Researcher: The target is the DUF5067 domain-containing protein from Muribacter muris: MKLLKHIAAISLLVAFGAGNAYAETNTKKAENNKAVAAKKSTKSDQALKQFNKAFGIRLVGRSMTKDEAGNPVFVATYELENKSKQRIKAVHWIGGYSHNQQILFAQDFPLNFDPALKAKSKITVNINLPFDKIPEQARAVIADPNAEISVVNGAKRLEFSSKKVIEIK

The starting nanobody, numbered sequentially along its chain, is: QVQLVESGGGLVQPGGSLRLSCVDSRSIFSLILLNWYRQAPGKERELVAALFNGGKINYADSVKGRFTISRDNAKNTVYLQMRDLKPEDTAVYYCNLFDFRGREYSPWGQGTQVTVSS

The two are predicted to dock like this:
Amino acid sequence: MKLLKHIAAISLLVAFGAGNAYAETNTKKAENNKAVAAKKSTKSDQALKQFNKAFGIRLVGRSMTKDEAGNPVFVATYELENKSKQRIKAVHWIGGYSHNQQILFAQDFPLNFDPALKAKSKITVNINLPFDKIPEQARAVIADPNAEISVVNGAKRLEFSSKKVIEIK
Amino acid sequence: QVQLVESGGGLVQPGGSLRLSCVDSRSIFSLILLNWYRQAPGKERELVAALFNGGKINYADSVKGRFTISRDNAKNTVYLQMRDLKPEDTAVYYCNLFDFRGREYSPWGQGTQVTVSS
Repeated sequence: MKLLKHIAAISLLVAFGAGNAYAETNTKKAENNKAVAAKKSTKSDQALKQFNKAFGIRLVGRSMTKDEAGNPVFVATYELENKSKQRIKAVHWIGGYSHNQQILFAQDFPLNFDPALKAKSKITVNINLPFDKIPEQARAVIADPNAEISVVNGAKRLEFSSKKVIEIK
Repeated sequence: QVQLVESGGGLVQPGGSLRLSCVDSRSIFSLILLNWYRQAPGKERELVAALFNGGKINYADSVKGRFTISRDNAKNTVYLQMRDLKPEDTAVYYCNLFDFRGREYSPWGQGTQVTVSS
């Protein structure tokens, strides 16, 4: 009952903002002199920080439905947020769906916004995944409405209307 | 295929510190979820720390404030800095990763033994 009610509302188990300390390099006794260098991330880490500053991705629900032929379809409901001052034309992320702290499968989500997603705005989207595209080993868990499923979202690409692109390699 | 090798374990007294290392032989650290697990004798393997793509970190409640996960991409190395070690931290420690592009976990390595005893 509780899980079914929260599928329609906001139900989130994503490790955003867990721990307040981003990892630093291994040099401890020279850290005053290397503090600036130790705070510099790799190019990929910097891109990911920029992505997360600009865009929010939150799984807010999941359900099962059927297509017109009666085949089962997994539905992931996401709240997407443009946190930036620019319009966003496209986003691409990978959702890793986990149960008991293990990712069961991962799925690409490339989305284009038409019209572009306005600055400082939110949208809720339903994303359908045919059940036969889910790996066989994960199907029983995904089909169980009582299974605790969480998502880890891996940012891949964000494109602004200005043609600026943030891409995580 | 990713090959991860753990090191840095040892015998320490309660209250001591160790830094574990996990080295990736293939030099791939983009779009991954990095994990440290541990397994005490007779217990199931449990997650200790996870470093998500984007620098977000999750710790098991039993280690919060004492353990710090980090990475150095130039050295292809993930670290677990352990401080204020307790006898209940005694276990074999393993690292692995989930590669979002390949959509799979790395195979388990041999692990590194941490023993906390007086």

Modeller: Every structure and outcome here is a model-based prediction, untested by experiment.

Researcher: The first step makes G54E and I57V in CDR2. Gly54 grazes the target's Leu48 and Asn52, while Ile57 has no lasting contact. Would these changes alter predicted binding?

Modeller: Yes, it is predicted to be weaker, so the starting design stays. No reliable bound arrangement emerges. Glutamate may be too bulky beside that target helix, but the two changes can't be separated.

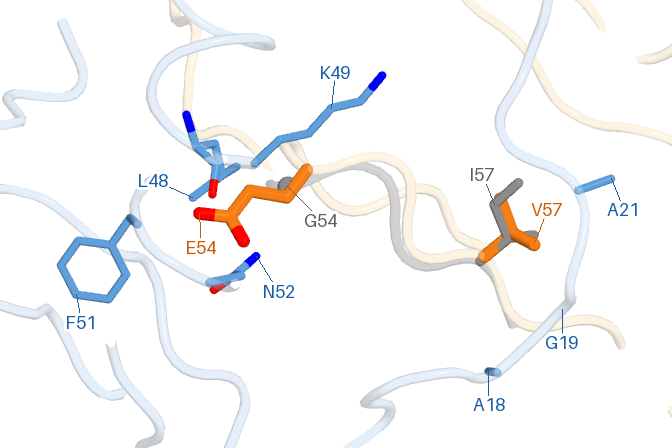
G54E and I57V near target Leu48 and Asn52, with old side chains gray, new ones orange and target residues blue. Only one of the repeated predictions is pictured each time, with dashes for its possible hydrogen bonds; the discussion ignores those that don't recur across predictions.

Researcher: Will I57T and N58K, at two CDR2 positions without steady contacts, let the binder engage more strongly?

Modeller: No, about as strongly in the prediction, and neither is kept. The binder shifts, but neither new side chain settles against the target, which may explain the indifference.

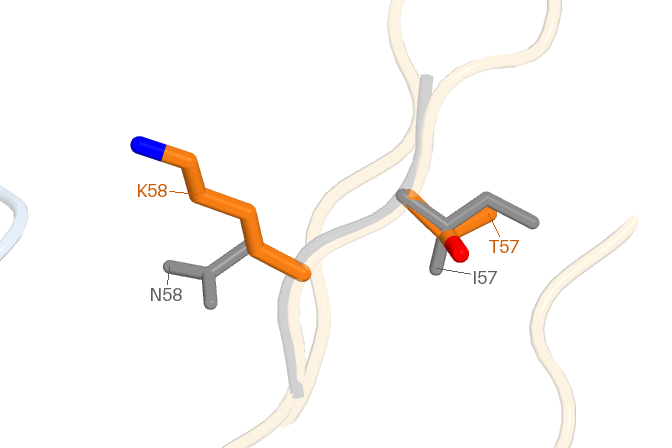
I57T and N58K, with no target residue close enough to show.

Researcher: CDR1's Ser30 hydrogen-bonds to the backbone of target Lys169, and CDR2's Lys56 has no regular partner. How does binding shift, if at all, with S30D and K56Y?

Modeller: Predicted binding hardly shifts, so we keep neither. Asp30 hydrogen-bonds to target Ser44 and rests against it and Ile168, while Tyr56 meets target Val152. However, Asp30 lies near the like charge of target Asp45, and the repositioned CDR3 loses packing against target Ala106 and Gln102. Gains and losses plausibly cancel.

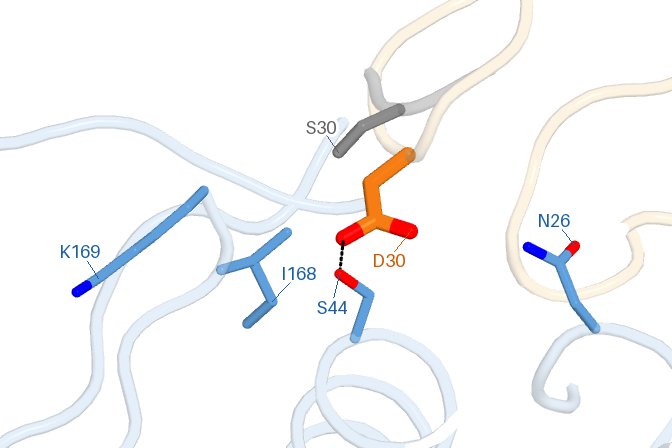
S30D with target Ser44, Ile168 and Lys169.

Researcher: Neither Gly55 in CDR2 nor Arg101 in CDR3 holds a steady contact. Would G55I with R101K hurt binding?

Modeller: Yes, it's predicted to hurt, and the pair is dropped. The binder finds no convincing placement. The original contacts don't explain this, though glycine may allow a turn that branched isoleucine resists.

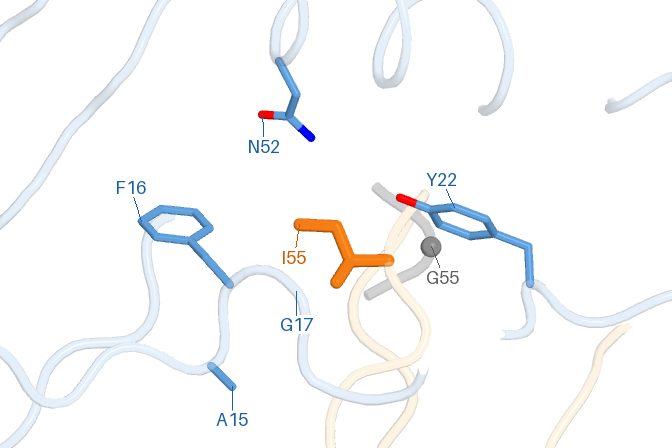
G55I with target Phe16, Gly17 and Asn52.

Researcher: CDR3's Phe98 packs against target Ile103 and Ala106, whereas Ile57 has no stable partner. Do I57Q and F98M improve on the best design so far?

Modeller: No, predicted binding declines, with no dependable complex, and both are discarded. Flexible methionine may cover that nonpolar strand surface less well than a flat ring, although Gln57 could contribute.

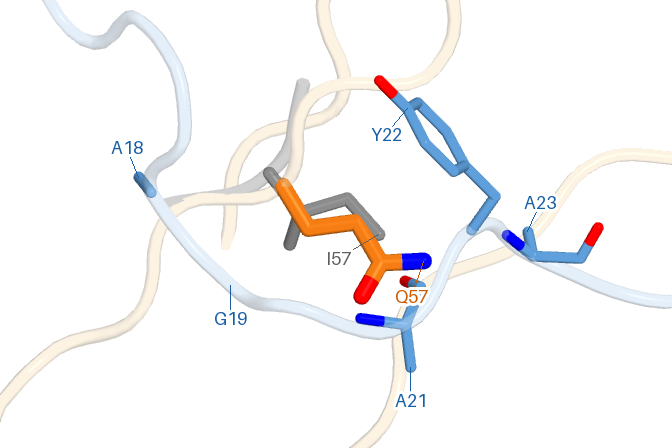
I57Q with target Ala18, Gly19 and Tyr22.

Researcher: At those same positions, would I57A and F98L leave the binder binding any differently?

Modeller: Yes, more weakly according to the model, so Ile57 and Phe98 stay. The placement is again uncertain. Leucine is hydrophobic too, which suggests that phenylalanine's size or shape matters, but Ala57 clouds the comparison.

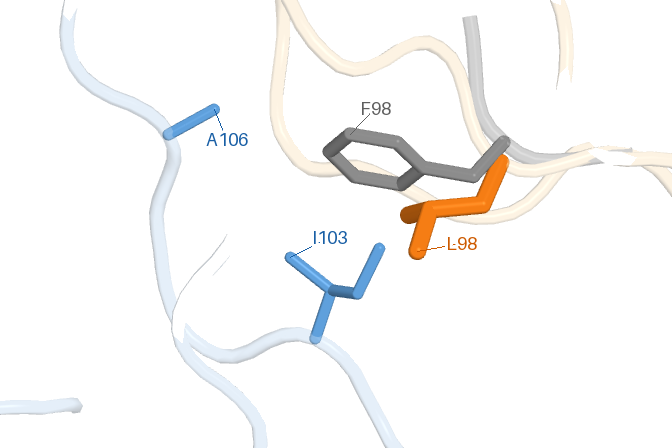
F98L with target Ile103 and Ala106.

Researcher: Will K56N and N58W, replacing CDR2 residues that make no persistent contact, strengthen engagement?

Modeller: No, it is expected to weaken, and we leave both behind. No clear binding arrangement appears. Tryptophan might be hard to accommodate, but the contacts offer no explanation.

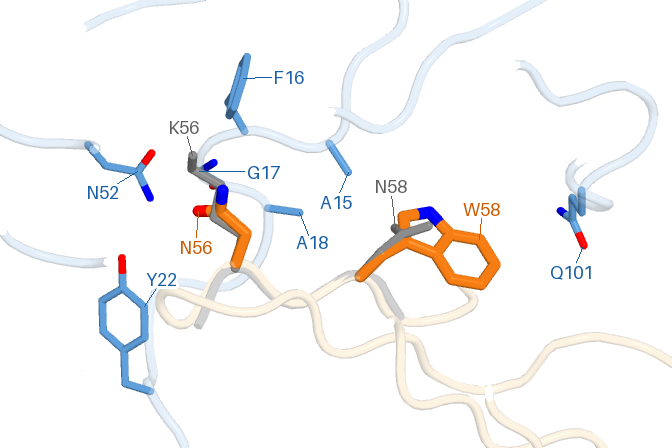
K56N and N58W with target Phe16, Gly17 and Gln101.

Researcher: CDR1's Phe29 has no steady contact, and CDR2's Phe52 leans on target Val152. How does binding move with F29Y and F52L?

Modeller: Predicted binding moves upward, making this the best design so far. Leu52 keeps the Val152 contact, and the binder shifts so that its Leu33 joins in. Tyr29 has no stable partner here. The smaller leucine may let the surfaces nest better, though neither change is tested alone.

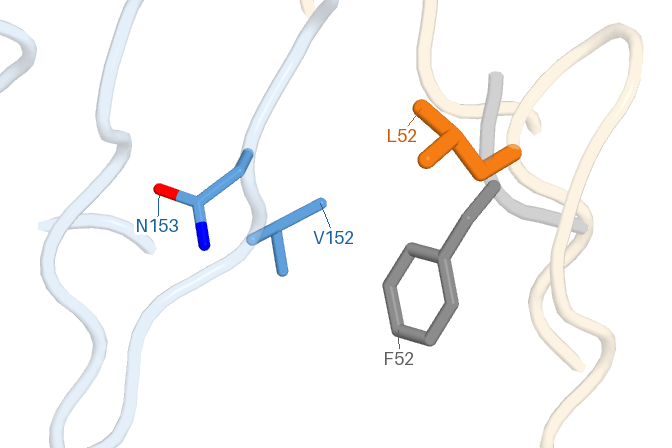
F52L with target Val152 and Asn153.

Researcher: In that design, CDR1's Leu31 lies against target Ile168, and Asn58 still lacks a partner. Would L31I with N58K hurt?

Modeller: Yes, the prediction is weaker binding without a trustworthy placement, so both are dropped. N58K appeared in an earlier neutral pair, which casts some suspicion on Ile31. Branching next to the backbone may fit poorly there.

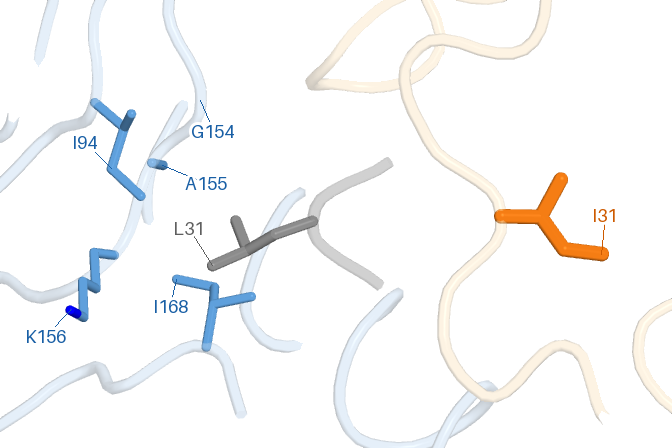
L31I with target Gly154, Lys156 and Ile168.

Researcher: CDR3's Arg103 packs on target Ala106, hydrogen-bonds to its backbone and forms a salt bridge with target Asp108. Does R103K, together with N58K at that unengaged position, improve binding?

Modeller: Yes, predicted binding improves, and both carry forward. Lys103 gives up the backbone bond but keeps the salt bridge and lies along target Ala106 and Gln107. Lys58 reaches target Gln101. As the binder shifts, its Leu31 gains target Ala155 and its Leu33 leaves target Val152. A positive charge seems sufficient opposite Asp108, but the gain belongs to the pair.

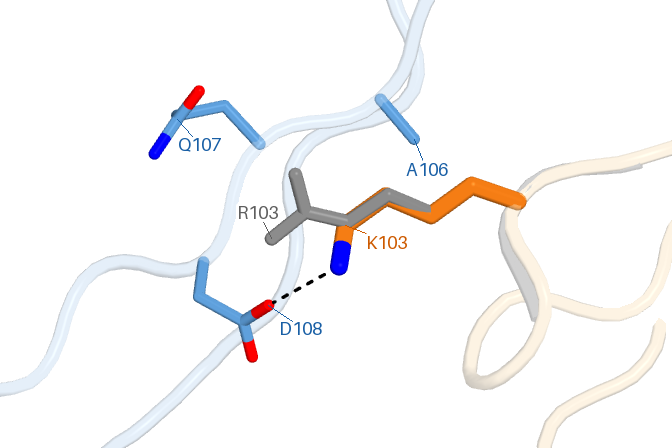
R103K with target Ala106, Gln107 and Asp108.

Researcher: Would K56S in CDR2 and G102R in CDR3, where neither old residue has a lasting contact, make any difference?

Modeller: Yes, the binder is predicted to hold more strongly, and this becomes the best design so far. Ser56 only brushes target Leu13 and Val14, and Arg102 finds no steady partner. The benefit may be indirect, since the binder resettles and its Gly54 gains a backbone hydrogen bond to target Asn52.

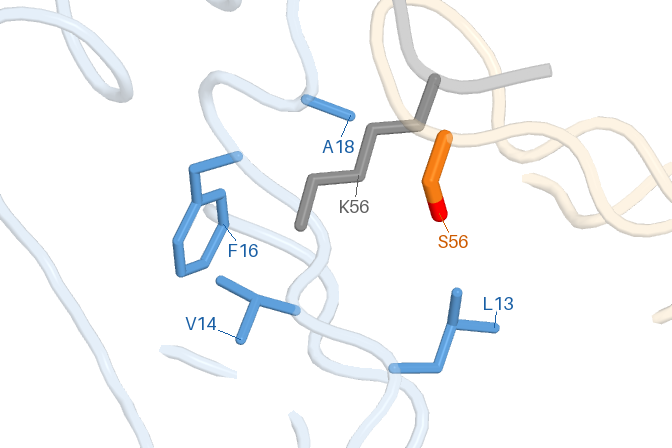
K56S with target Leu13 and Val14.

Researcher: Gly54 now has that bond, and Leu31 rests on target Gly154. Will L31I and G54D strengthen engagement?

Modeller: No, modelled binding weakens, so the pair is rejected. In a shifted arrangement, Ile31 touches target Gly154, Lys156 and Ile168, but Asp54 has no steady contact. The lost hydrogen bond may outweigh the added packing. Both pairs containing L31I have also fared worse.

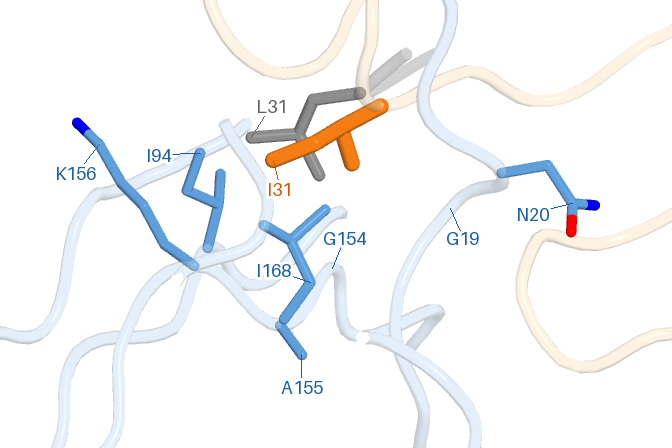
L31I with target Gly154, Lys156 and Ile168.

Researcher: In CDR2, Asn53 skims target Asp45 and Leu48, and Ile57 now packs against target Asn20. How does binding shift with N53P and I57T?

Modeller: It stays about level in the prediction, and neither is adopted. Pro53 only lightly touches target Leu48, Val152 and Asn153. Thr57 lacks the Asn20 contact, and the repositioned Gly54 loses its hydrogen bond. The contacts don't show what offsets those losses.

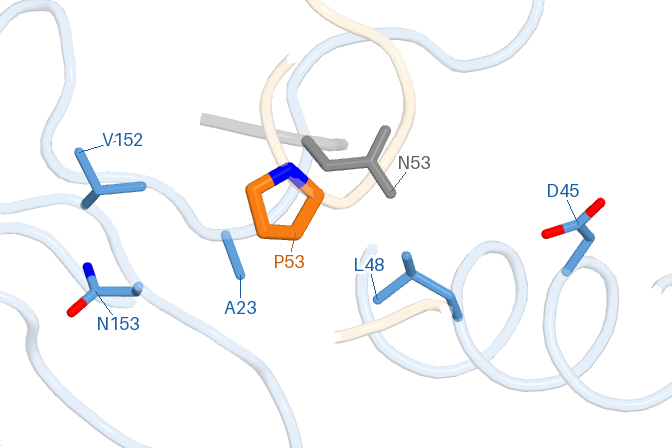
N53P with target Leu48, Val152 and Asn153.

Researcher: Would N53P with G54D hurt, given Asn53's light contacts and Gly54's backbone bond to target Asn52?

Modeller: No, it's predicted to help, and this is now the best design so far. The binder shifts, Pro53 packs against target Val152 and Gly154, and Asp54 preserves the backbone bond. The binder's Phe100 also gains packing on target Ile103. Each change brought no gain with a different partner, so they may cooperate, perhaps with proline holding the loop in a shape that accommodates aspartate.

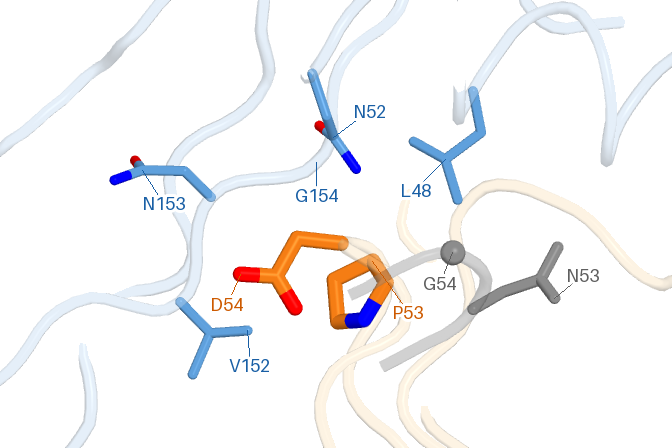
N53P and G54D with target Asn52, Val152 and Gly154.

Researcher: Ser30 bonds to the backbone of target Lys169, and CDR3's Phe100 sits against target Ile94, Ile103 and Val152. Do S30A and F100N improve binding?

Modeller: No, predicted binding declines sharply, with no credible complex, and both are discarded. Alanine lacks serine's hydroxyl, and small, polar asparagine is probably a poor substitute for a ring in a hydrophobic patch.

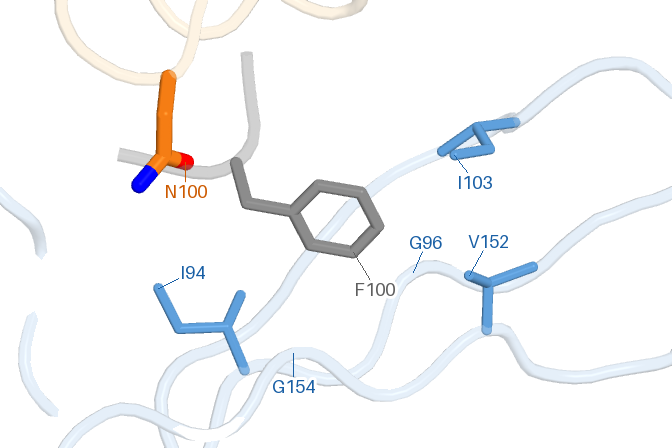
F100N with target Ile94, Ile103 and Val152.

Researcher: Phe98 covers target Ile103 and Ala106, while Lys103 touches that alanine and pairs with target Asp108. Would F98V and K103F change binding?

Modeller: Yes, it is predicted to be far weaker, so neither stays. The model cannot place the binder reliably. Valine offers much less surface at position 98, and phenylalanine cannot form the salt bridge, so either or both could be responsible.

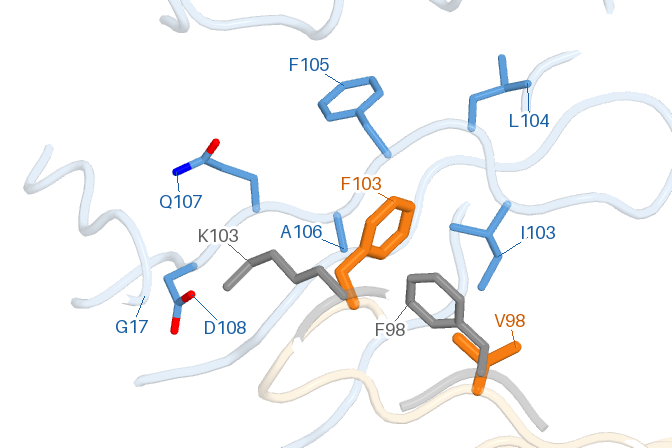
F98V and K103F with target Ile103, Ala106 and Asp108.

Researcher: Pro53 rests on target Val152 and Gly154, and Phe100 on the Ile94, Ile103 and Val152 patch. Will P53E and F100N strengthen engagement?

Modeller: No, expected binding is far weaker, with no well-defined placement, and we drop both. Each puts a polar group against a nonpolar surface. F100N has now appeared in two large declines, which points toward the ring's importance without isolating it.

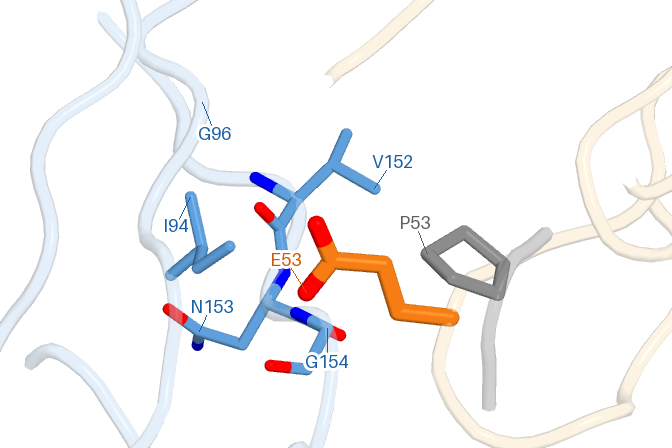
P53E with target Val152, Asn153 and Gly154.

Researcher: Which design is best overall?

Modeller: The one carrying F29Y, F52L, N53P, G54D, K56S, N58K, G102R and R103K. It is predicted to bind far better than the start, with a confidently modelled interface: QVQLVESGGGLVQPGGSLRLSCVDSRSIYSLILLNWYRQAPGKERELVAALLPDGSIKYADSVKGRFTISRDNAKNTVYLQMRDLKPEDTAVYYCNLFDFRRKEYSPWGQGTQVTVSS

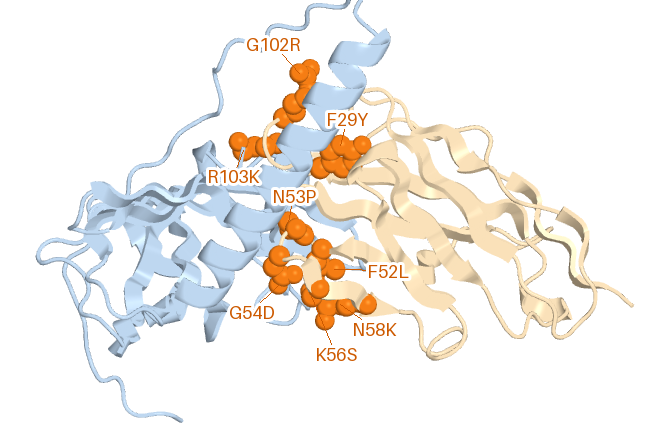
The whole final complex, with the target pale blue, the binder pale orange and changed side chains as orange spheres.

Researcher: What does this target want from a binder?

Modeller: The predictions favor hydrophobic cover for its strands. That means aromatic rings at binder positions 98 and 100 over target Ile94, Ile103, Ala106 and Val152, supported by the binder's Leu33 and Tyr105. Leu31 and Pro53 extend the packing around target Gly154, while Tyr29 and framework Leu47 meet target Ser41 and Gln101, respectively.

Around that core, they favor a positive side chain at binder position 103 facing target Asp108, and a CDR2 shape that lets Asp54 make its backbone bond to target Asn52. Further hydrogen bonds link binder Ser30, Arg101 and Tyr105 to the backbones of target Lys169, Ile168 and Ile103, and framework Asn73 to target Asp45.

They argue against replacing either of those phenylalanines with something smaller or polar, removing the charge at 103, or putting isoleucine at 31. Because every change came with a partner, these preferences are inferences, and a change that accompanies a loss in one setting can accompany a gain in another.